Interviewer: How does a binder grip a helical surface where leucine, methionine and phenylalanine lie among charged side chains? That is the problem posed by this site on a Trigger factor C-terminal domain-containing protein from Candidatus Saccharibacteria.

The target sequence is: MEDAGNSFAASDKAMLEHFVDQLIDEKGINKTDRLRAELMEKVSDTVMTEILMNLPDYLLDKINAAYDENTASEELIEGIVRESGIDTETITKNALINFRESFLA

The starting minibinder, 83 residues long, is: PPGETREELERRAAAKYESLSPAKRRALEHMFKAMDREFEEMAREVLAAGEESGNLEEAKEEVAMVARFFSRLQLSFIAVALQ

Backbone model:
């Protein structure tokens, strides 16, 4: 689960944890395990969404069909993203920058 | 933009959403539906824990804070981050 789709390997999870901890500190709000976990999940969702928005439509048609048929999985989506050849590393970095700006606004 | 109201942000997000292809709109709808389910699950867990510990009002405030933040974040994502 953690290392499929737009998810990173275990080391990338640690990077996301660092990113979220920094956001909480900069925002000046109470850090709780739940807030941290929710931000982690939302960051991951946002990154995945931005990755999907960079896919050509014919690949999105496959993903949408899988959702409609309840056959969507991280493994399926990851394979489609790999097929596309898009630069997920750059997309992820840009998504995190945008997330940070929105969170701290 | 500085001083932007929530209504102005909503308008920018709606305009950007309307510029998306049908395939991208559908994919975005699936992702936001999943995000909504995730939030509902979190809210249930936080409220249940607060009730058990006698801290229900604090738990409600936490859920409300998260909801307000993520609602604005979602609109900003559509208006700004999508191509």
């Amino acid at each position: 689960m953690e290392d499929a789709g737009n998810s990173f390997a275990a080391s990338d999870k640690a990077m996301l944890e660092h990113f979220v901890d920094q956001l909480i500190d900069e925002k000046g709000i109470n850090k709780t395990d739940r807030l941290r976990a929710e931000l982690m999940e939302k960051v991951s969702d946002t990154v995945m969404t931005e990755i999907l928005m960079n896919l050509p439509d014919y690949l999105l048609d496959k993903i949408n069909a899988a959702y409609d048929e309840n056959t969507a999985s991280e493994e399926l989506i990851e394979g489609i993203v790999r097929e596309s050849g898009i630069d997920t590393e750059t997309i992820t970095k840009n998504a995190l920058i945008n997330f940070r700006e929105s969170f701290l606004a | 933009p500085p001083g932007e109201t929530r209504e102005e942000l909503e308008r920018r997000a709606a305009a950007k959403y309307e510029s998306l292809s049908p395939a991208k709109r559908r994919a975005l709808e699936h992702m936001f539906k999943a995000m909504d389910r995730e939030f509902e699950e979190m809210a249930r867990e936080v409220l249940a824990a607060g009730e058990e510990s006698g801290n229900l009002e604090e738990a409600k405030e936490e859920v409300a804070m998260v909801a307000r933040f993520f609602s604005r974040l979602q609109l900003s994502f559509i208006a700004v981050a999508l191509q």

Designer: It has to cover nonpolar patches while accommodating the charges beside them. All the structures and binding outcomes here are computed, and none is measured. Substitutions always refer to the binder, and the residues they contact belong to the target.

Interviewer: The first candidate combines p.Ser21Asn, p.Ala27His and p.Leu73Tyr. Loop residue Ser21 hydrogen-bonds to target Asp57, Ala27 in helix 2 has a backbone hydrogen bond with Asn64, and Leu73 in helix 3 rests against Phe99 and Ser102. What happens?

Designer: It ranks worse, so the start remains the parent sequence. Asn21 keeps its bond and Tyr73 adds target Thr46, while His27 exchanges the Asn64 bond for contact with Leu52, Met53 and Leu60. Neighboring contacts disappear, suggesting that histidine crowds this spot, though its effect isn't isolated.

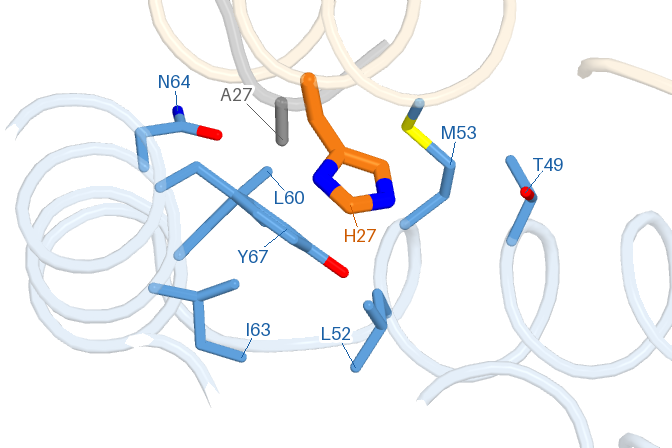
Binder p.Ala27His, with the old side chain gray, the new one orange, and target residues including Leu52, Met53, Leu60 and Asn64 blue. Here and below, any dashes link polar atoms that lie close in one sampled model; a bond that most other predictions lack is treated as absent in the text.

Interviewer: What about p.Glu62Ser with p.Phe69Asp, in helix 3? Glu62 grazes target Arg34, and Phe69 lies against Phe103.

Designer: Predicted binding is essentially unchanged. Neither new residue holds a lasting contact, so the old contacts probably contribute little here.

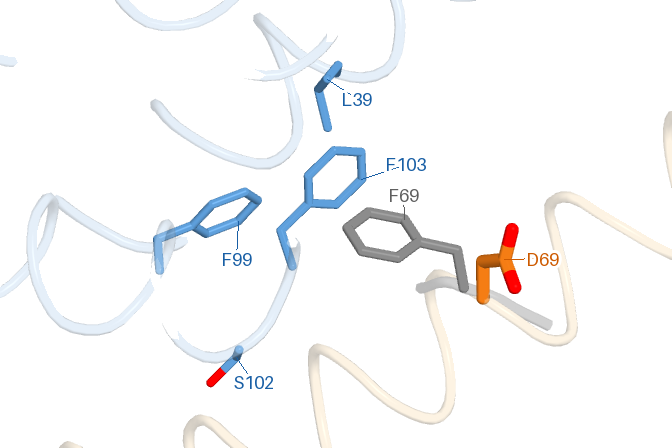
Binder p.Phe69Asp with target Leu39, Phe99, Ser102 and Phe103.

Interviewer: Take p.Ala23Lys, p.Leu28Trp and p.His30Asn, all in helix 2. Ala23 meets target Asp57 and Asn64, Leu28 brushes Thr49 and Met53, and His30 touches Asn64 and Tyr67 while hydrogen-bonding to Asp68.

Designer: This is expected to be a far weaker binder. It cannot be placed reliably on the target, so there are no new contacts to explain the result.

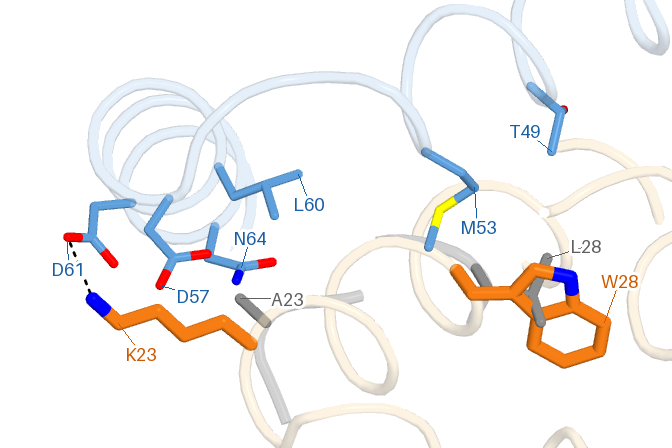
Binder p.Ala23Lys and p.Leu28Trp with target Thr49, Met53, Asp57 and Asn64.

Interviewer: And p.Lys24Arg with p.Glu62Asp? Lys24, in helix 2, lies across target Met53 and Leu60, while Glu62 just reaches Arg34.

Designer: The pair is predicted to be harmless, but brings no gain. Arg24 forms a salt bridge with target Asp57 and bonds to the backbone of Met53 and Leu55, and Asp62 meets Leu35. Both substitutions preserve charge, which may matter more than the added contacts.

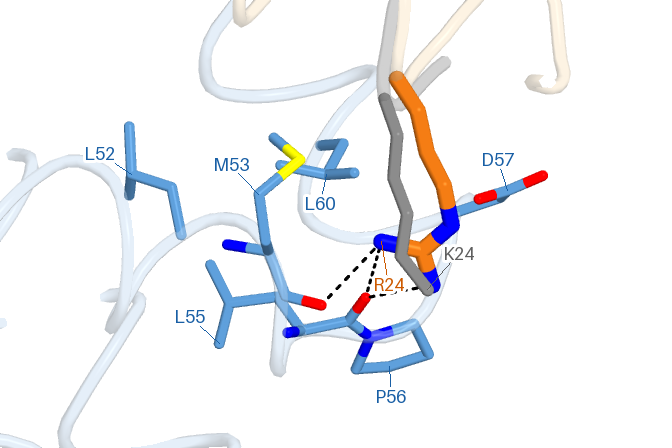
Binder p.Lys24Arg with target Met53, Leu55, Asp57 and Leu60.

Interviewer: How does p.Met42Phe fare? Binder Met42, in helix 2, leans on target Glu38.

Designer: The modelled interaction gets much stronger, and this becomes the parent sequence. Phe42 covers target Arg34, Leu35 and Glu38. Its rigid ring plausibly fits the leucine and the carbon stems of the charged residues better than flexible methionine does. Elsewhere, binder Met35 gains a backbone hydrogen bond with target Lys42.

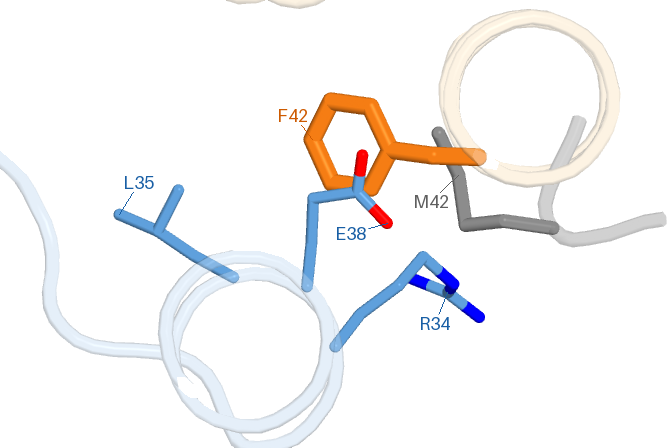
Binder p.Met42Phe with target Arg34, Leu35 and Glu38.

Interviewer: On that background, consider p.Phe69Glu and p.Leu73Phe. Phe69 now touches target Leu39, Phe99, Ser102 and Phe103, and Leu73 shares Phe99 and Ser102.

Designer: The candidate ranks about level with the parent sequence. Glu69 forms a salt bridge with target Lys27, while Phe73 spans Lys42, Phe99, Ser102 and Phe103. The new ring may compensate for the one removed.

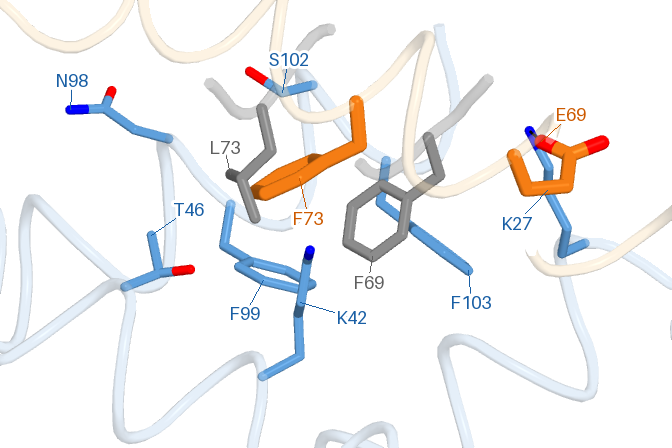
Binder p.Leu73Phe and p.Phe69Glu with target Lys27, Lys42, Phe99 and Phe103.

Interviewer: Next come p.Lys24Glu, p.Phe39Tyr and p.Gln83Asn. Lys24 touches target Met53 and Leu60 and now pairs with Asp57. Phe39, in helix 2, skims target Glu38 and Lys42, and terminal Gln83 has no stable partner.

Designer: Predicted binding stays about the same. Glu24 keeps the nonpolar contacts despite facing a like charge on target Asp57, so that salt bridge seems dispensable. Tyr39 and Asn83 make only glancing contact.

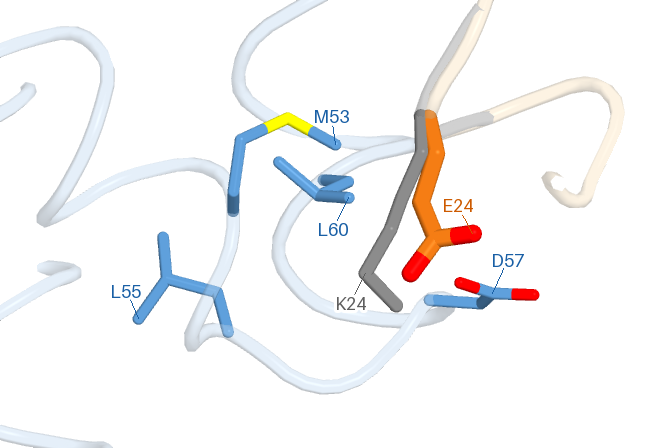
Binder p.Lys24Glu with target Met53, Leu55, Asp57 and Leu60.

Interviewer: What of p.Lys24Ser, p.Glu38Ile and p.Glu45Lys, along helix 2? Lys24 has those same partners. Binder Glu38 pairs with target Lys42 near the acidic Glu41 and Asp45, and binder Glu45 pairs with Arg34.

Designer: Predicted binding is sharply reduced. Ser24 hardly reaches the target, Ile38 retains only Glu41, and Lys45 disengages. Losing the salt bridges together with the packing at position 24 could explain it, as could repulsion between Lys45 and target Arg34.

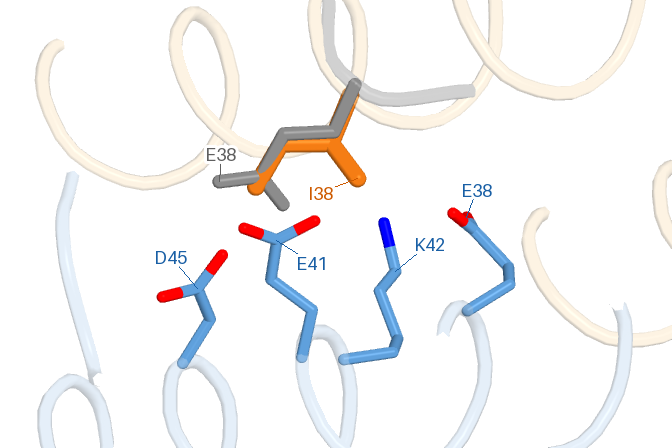
Binder p.Glu38Ile with target Glu38, Glu41, Lys42 and Asp45.

Interviewer: Suppose helix 3 takes p.Phe70Leu and p.Leu73Met. Phe70 sits against target Glu38 and Lys42, and Leu73 against Phe99 and Ser102.

Designer: The ranking hardly moves. Leu70 keeps target Lys42, and Met73 touches Lys42 and Phe99. Medium-sized nonpolar side chains appear sufficient at both positions.

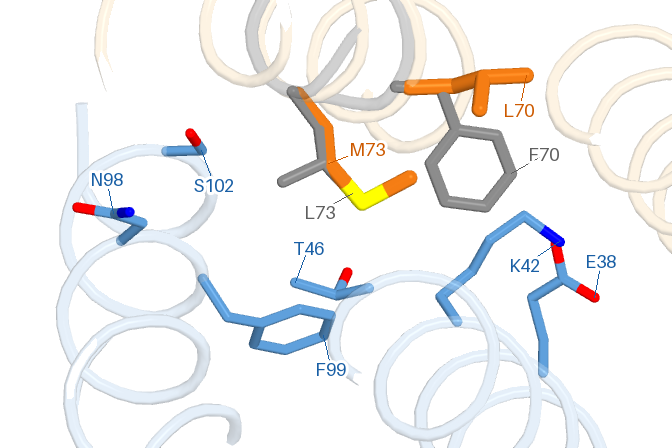
Binder p.Leu73Met and p.Phe70Leu with target Glu38, Lys42, Phe99 and Ser102.

Interviewer: And p.Ala23Met alone? Ala23 touches target Asp57 and Leu60, with a backbone hydrogen bond to Asn64.

Designer: It is predicted to be harmful. Met23 keeps those contacts and adds target Asp61, but binder Lys24 loses its salt bridge, and binder Met31 and Phe77 lose target Asp45 and Thr46, respectively. The long side chain may shift how the binder sits.

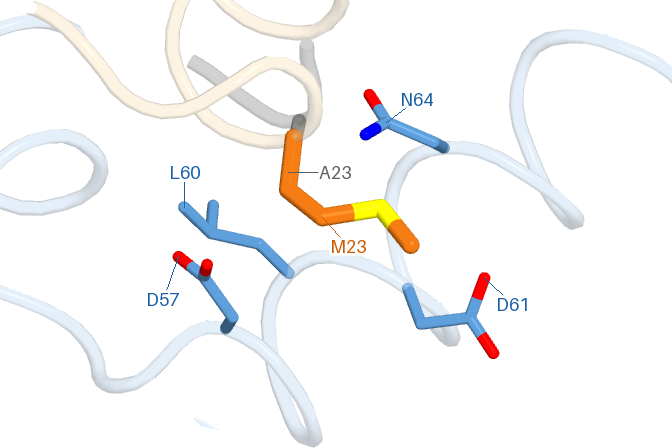
Binder p.Ala23Met with target Asp57, Leu60, Asp61 and Asn64.

Interviewer: Another candidate carries p.Ala27Ser, p.Phe39Tyr and p.Phe42Met. Ala27 bonds to target Asn64, Phe39 skims Glu38 and Lys42, and Phe42 covers Arg34, Leu35 and Glu38.

Designer: The modelled interaction gets much weaker. Ser27 loses the bond, Tyr39 has no lasting contact, and Met42 reaches only target Glu38. Returning to methionine is the likeliest cause, given the earlier isolated comparison, although serine may contribute.

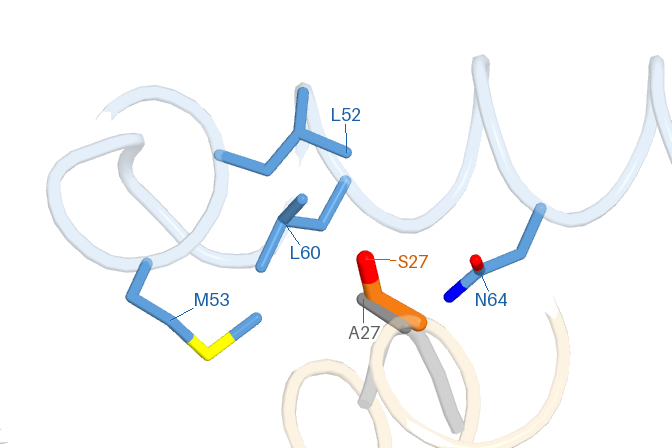
Binder p.Ala27Ser with target Leu52, Met53, Leu60 and Asn64.

Interviewer: How about p.Leu28Trp, p.Met65Gln and p.Phe77Tyr? Leu28 contacts target Met53. In helix 3, Met65 meets target Lys27, and Phe77 lies over Thr46 and Thr49.

Designer: That ranks far worse. Trp28 moves to target Thr49, Gln65 only brushes Ile29, and Tyr77 leaves the threonines to hydrogen-bond with Glu50. Disrupted nonpolar packing is a plausible cause. Trp28 also features in an earlier large drop, but never appears alone.

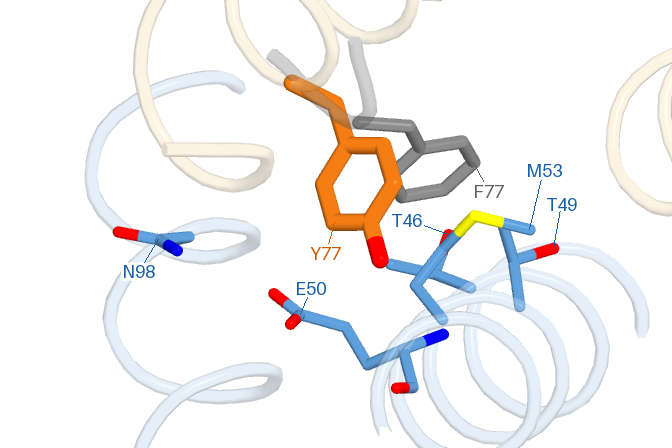
Binder p.Phe77Tyr with target Thr46, Thr49 and Glu50.

Interviewer: Consider p.Glu62Leu, p.Phe70Leu and p.Leu82Gly. Glu62 grazes target Thr32 and Leu35, Phe70 meets Glu38 and Lys42, and loop residue Leu82 has no regular partner.

Designer: Predicted binding is improved, and all three enter the parent sequence. Leu62 settles against target Leu35, Leu70 keeps Lys42, and Gly82 stays free. Binder Met65 also gains target Phe103. Pairing leucine with leucine may help by burying nonpolar surface, but the credit belongs to the combination.

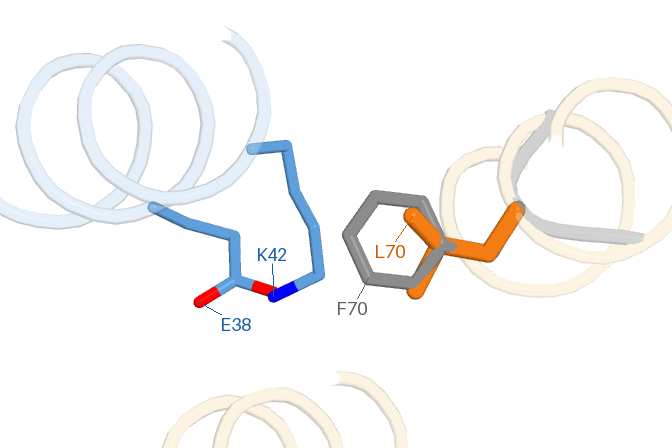
Binder p.Phe70Leu with target Glu38 and Lys42.

Interviewer: What follows from p.Ala23Ile with p.Phe77Ile? Ala23 still meets target Asp57, Leu60 and Asn64, and Phe77 covers Thr46 and Thr49.

Designer: This is expected to be a stronger binder, and both substitutions are carried forward. Ile23 adds target Asp61, and Ile77 keeps both threonines. Methionine at 23 has the same partners yet ranks worse, so the contacts don't explain the gain. Isoleucine's branched shape may fit better at either position.

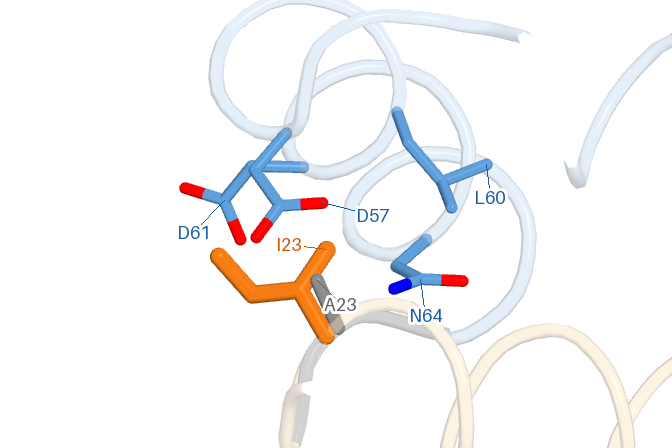
Binder p.Ala23Ile with target Asp57, Leu60, Asp61 and Asn64.

Interviewer: And p.Ala34Lys with p.Val80Thr? Ala34, in helix 2, has no consistent contact, while Val80, in helix 3, lightly touches target Glu50 and Asn98.

Designer: Predicted binding is effectively unchanged. Lys34 forms a salt bridge with target Asp45, and Thr80 hydrogen-bonds to Glu50. Such polar pairs may only repay the cost of displacing water.

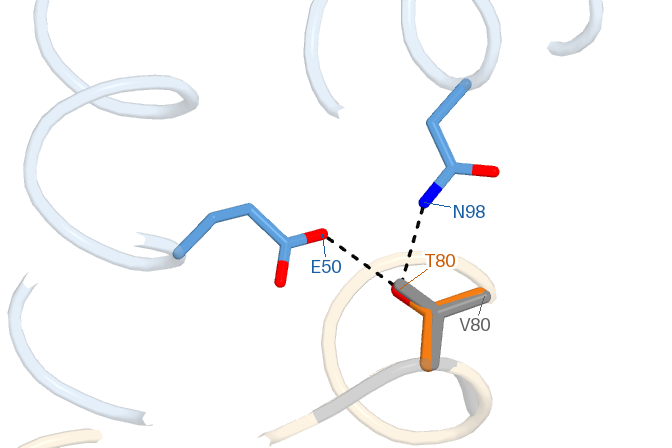
Binder p.Val80Thr with target Glu50 and Asn98.

Interviewer: Now take p.His30Ile, p.Phe42Gln and p.Leu62His. His30 touches target Asn64 and Tyr67 and bonds to Asp68, Phe42 covers Arg34, Leu35 and Glu38, and Leu62 meets Leu35.

Designer: It ranks about the same. Ile30 keeps target Asn64 and Tyr67, Gln42 hydrogen-bonds to Glu41 and Lys42, and His62 touches Leu35 while bonding to Glu38. These polar contacts may offset the missing ring.

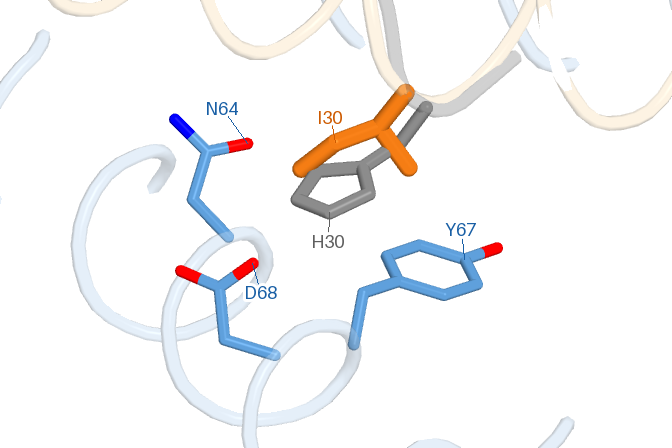
Binder p.His30Ile with target Asn64, Tyr67 and Asp68.

Interviewer: What does p.Val66Ile do? Val66, in helix 3, is just within reach of target Leu35 and Glu38.

Designer: It is predicted to be harmless, without being helpful. Ile66 gains target Leu35 as binder Leu62 loses it, which looks like an even trade.

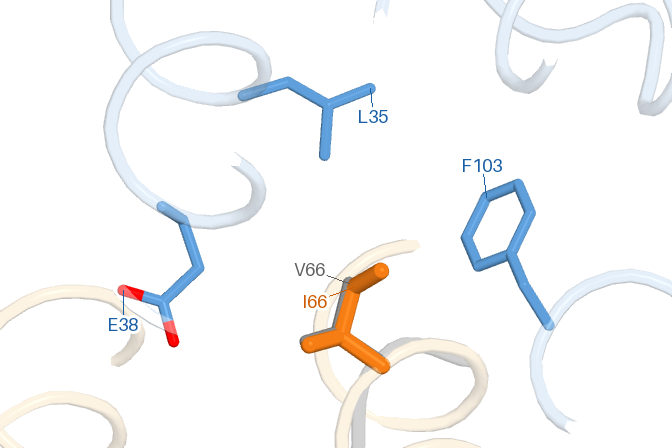
Binder p.Val66Ile with target Leu35, Glu38 and Phe103.

Interviewer: And p.Phe42Asn with p.Glu58Gln? Phe42 covers target Arg34, Leu35 and Glu38, and Glu58, in helix 3, hydrogen-bonds to Asn30.

Designer: The modelled interaction holds roughly steady, and the parent sequence stays. Gln58 disengages, while Asn42 touches target Glu38 and bonds to Glu41. Again, an amide seems able to replace the ring's packing with hydrogen bonding.

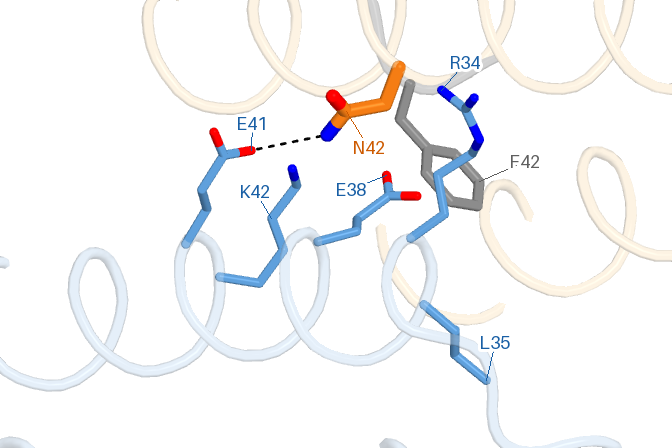
Binder p.Phe42Asn with target Arg34, Leu35, Glu38 and Glu41.

Interviewer: Which candidate ranks best overall?

Designer: The one carrying p.Ala23Ile, p.Met42Phe, p.Glu62Leu, p.Phe70Leu, p.Phe77Ile and p.Leu82Gly. It ranks far better than the start, and its interface is predicted with confidence.

Its sequence is: PPGETREELERRAAAKYESLSPIKRRALEHMFKAMDREFEEFAREVLAAGEESGNLEEAKELVAMVARFLSRLQLSIIAVAGQ

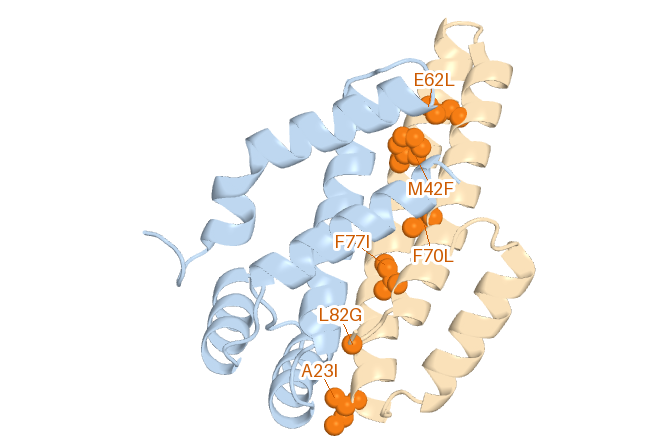
The whole final complex, with the target pale blue, the binder pale orange and the side chains that differ from the start as orange spheres.

Interviewer: So what does this target want from a binder?

Designer: The predictions favor two helices with well-fitted nonpolar side chains. The clearest preference is phenylalanine over methionine at binder position 42, against target Arg34, Leu35 and Glu38, although glutamine and asparagine hold level in later combinations. Binder Leu62 against target Leu35, Ile23 against Leu60, and Ile77 over Thr46 and Thr49 are favored as parts of groups.

In the best model, binder Ala27, Leu28 and Met31 cover the patch around target Leu52, Met53 and Leu60, while binder Glu38 and Glu45 pair with target Lys42 and Arg34. Binder positions 69, 70 and 73 look more forgiving, and extra polar bonds bring no automatic gain.

The predictions disfavor methionine at binder positions 23 and 42. With less certainty, because these substitutions come in groups, they also argue against enlarging Ala27, placing tryptophan at 28 or tyrosine at 77, and removing the acids at 38 and 45 together.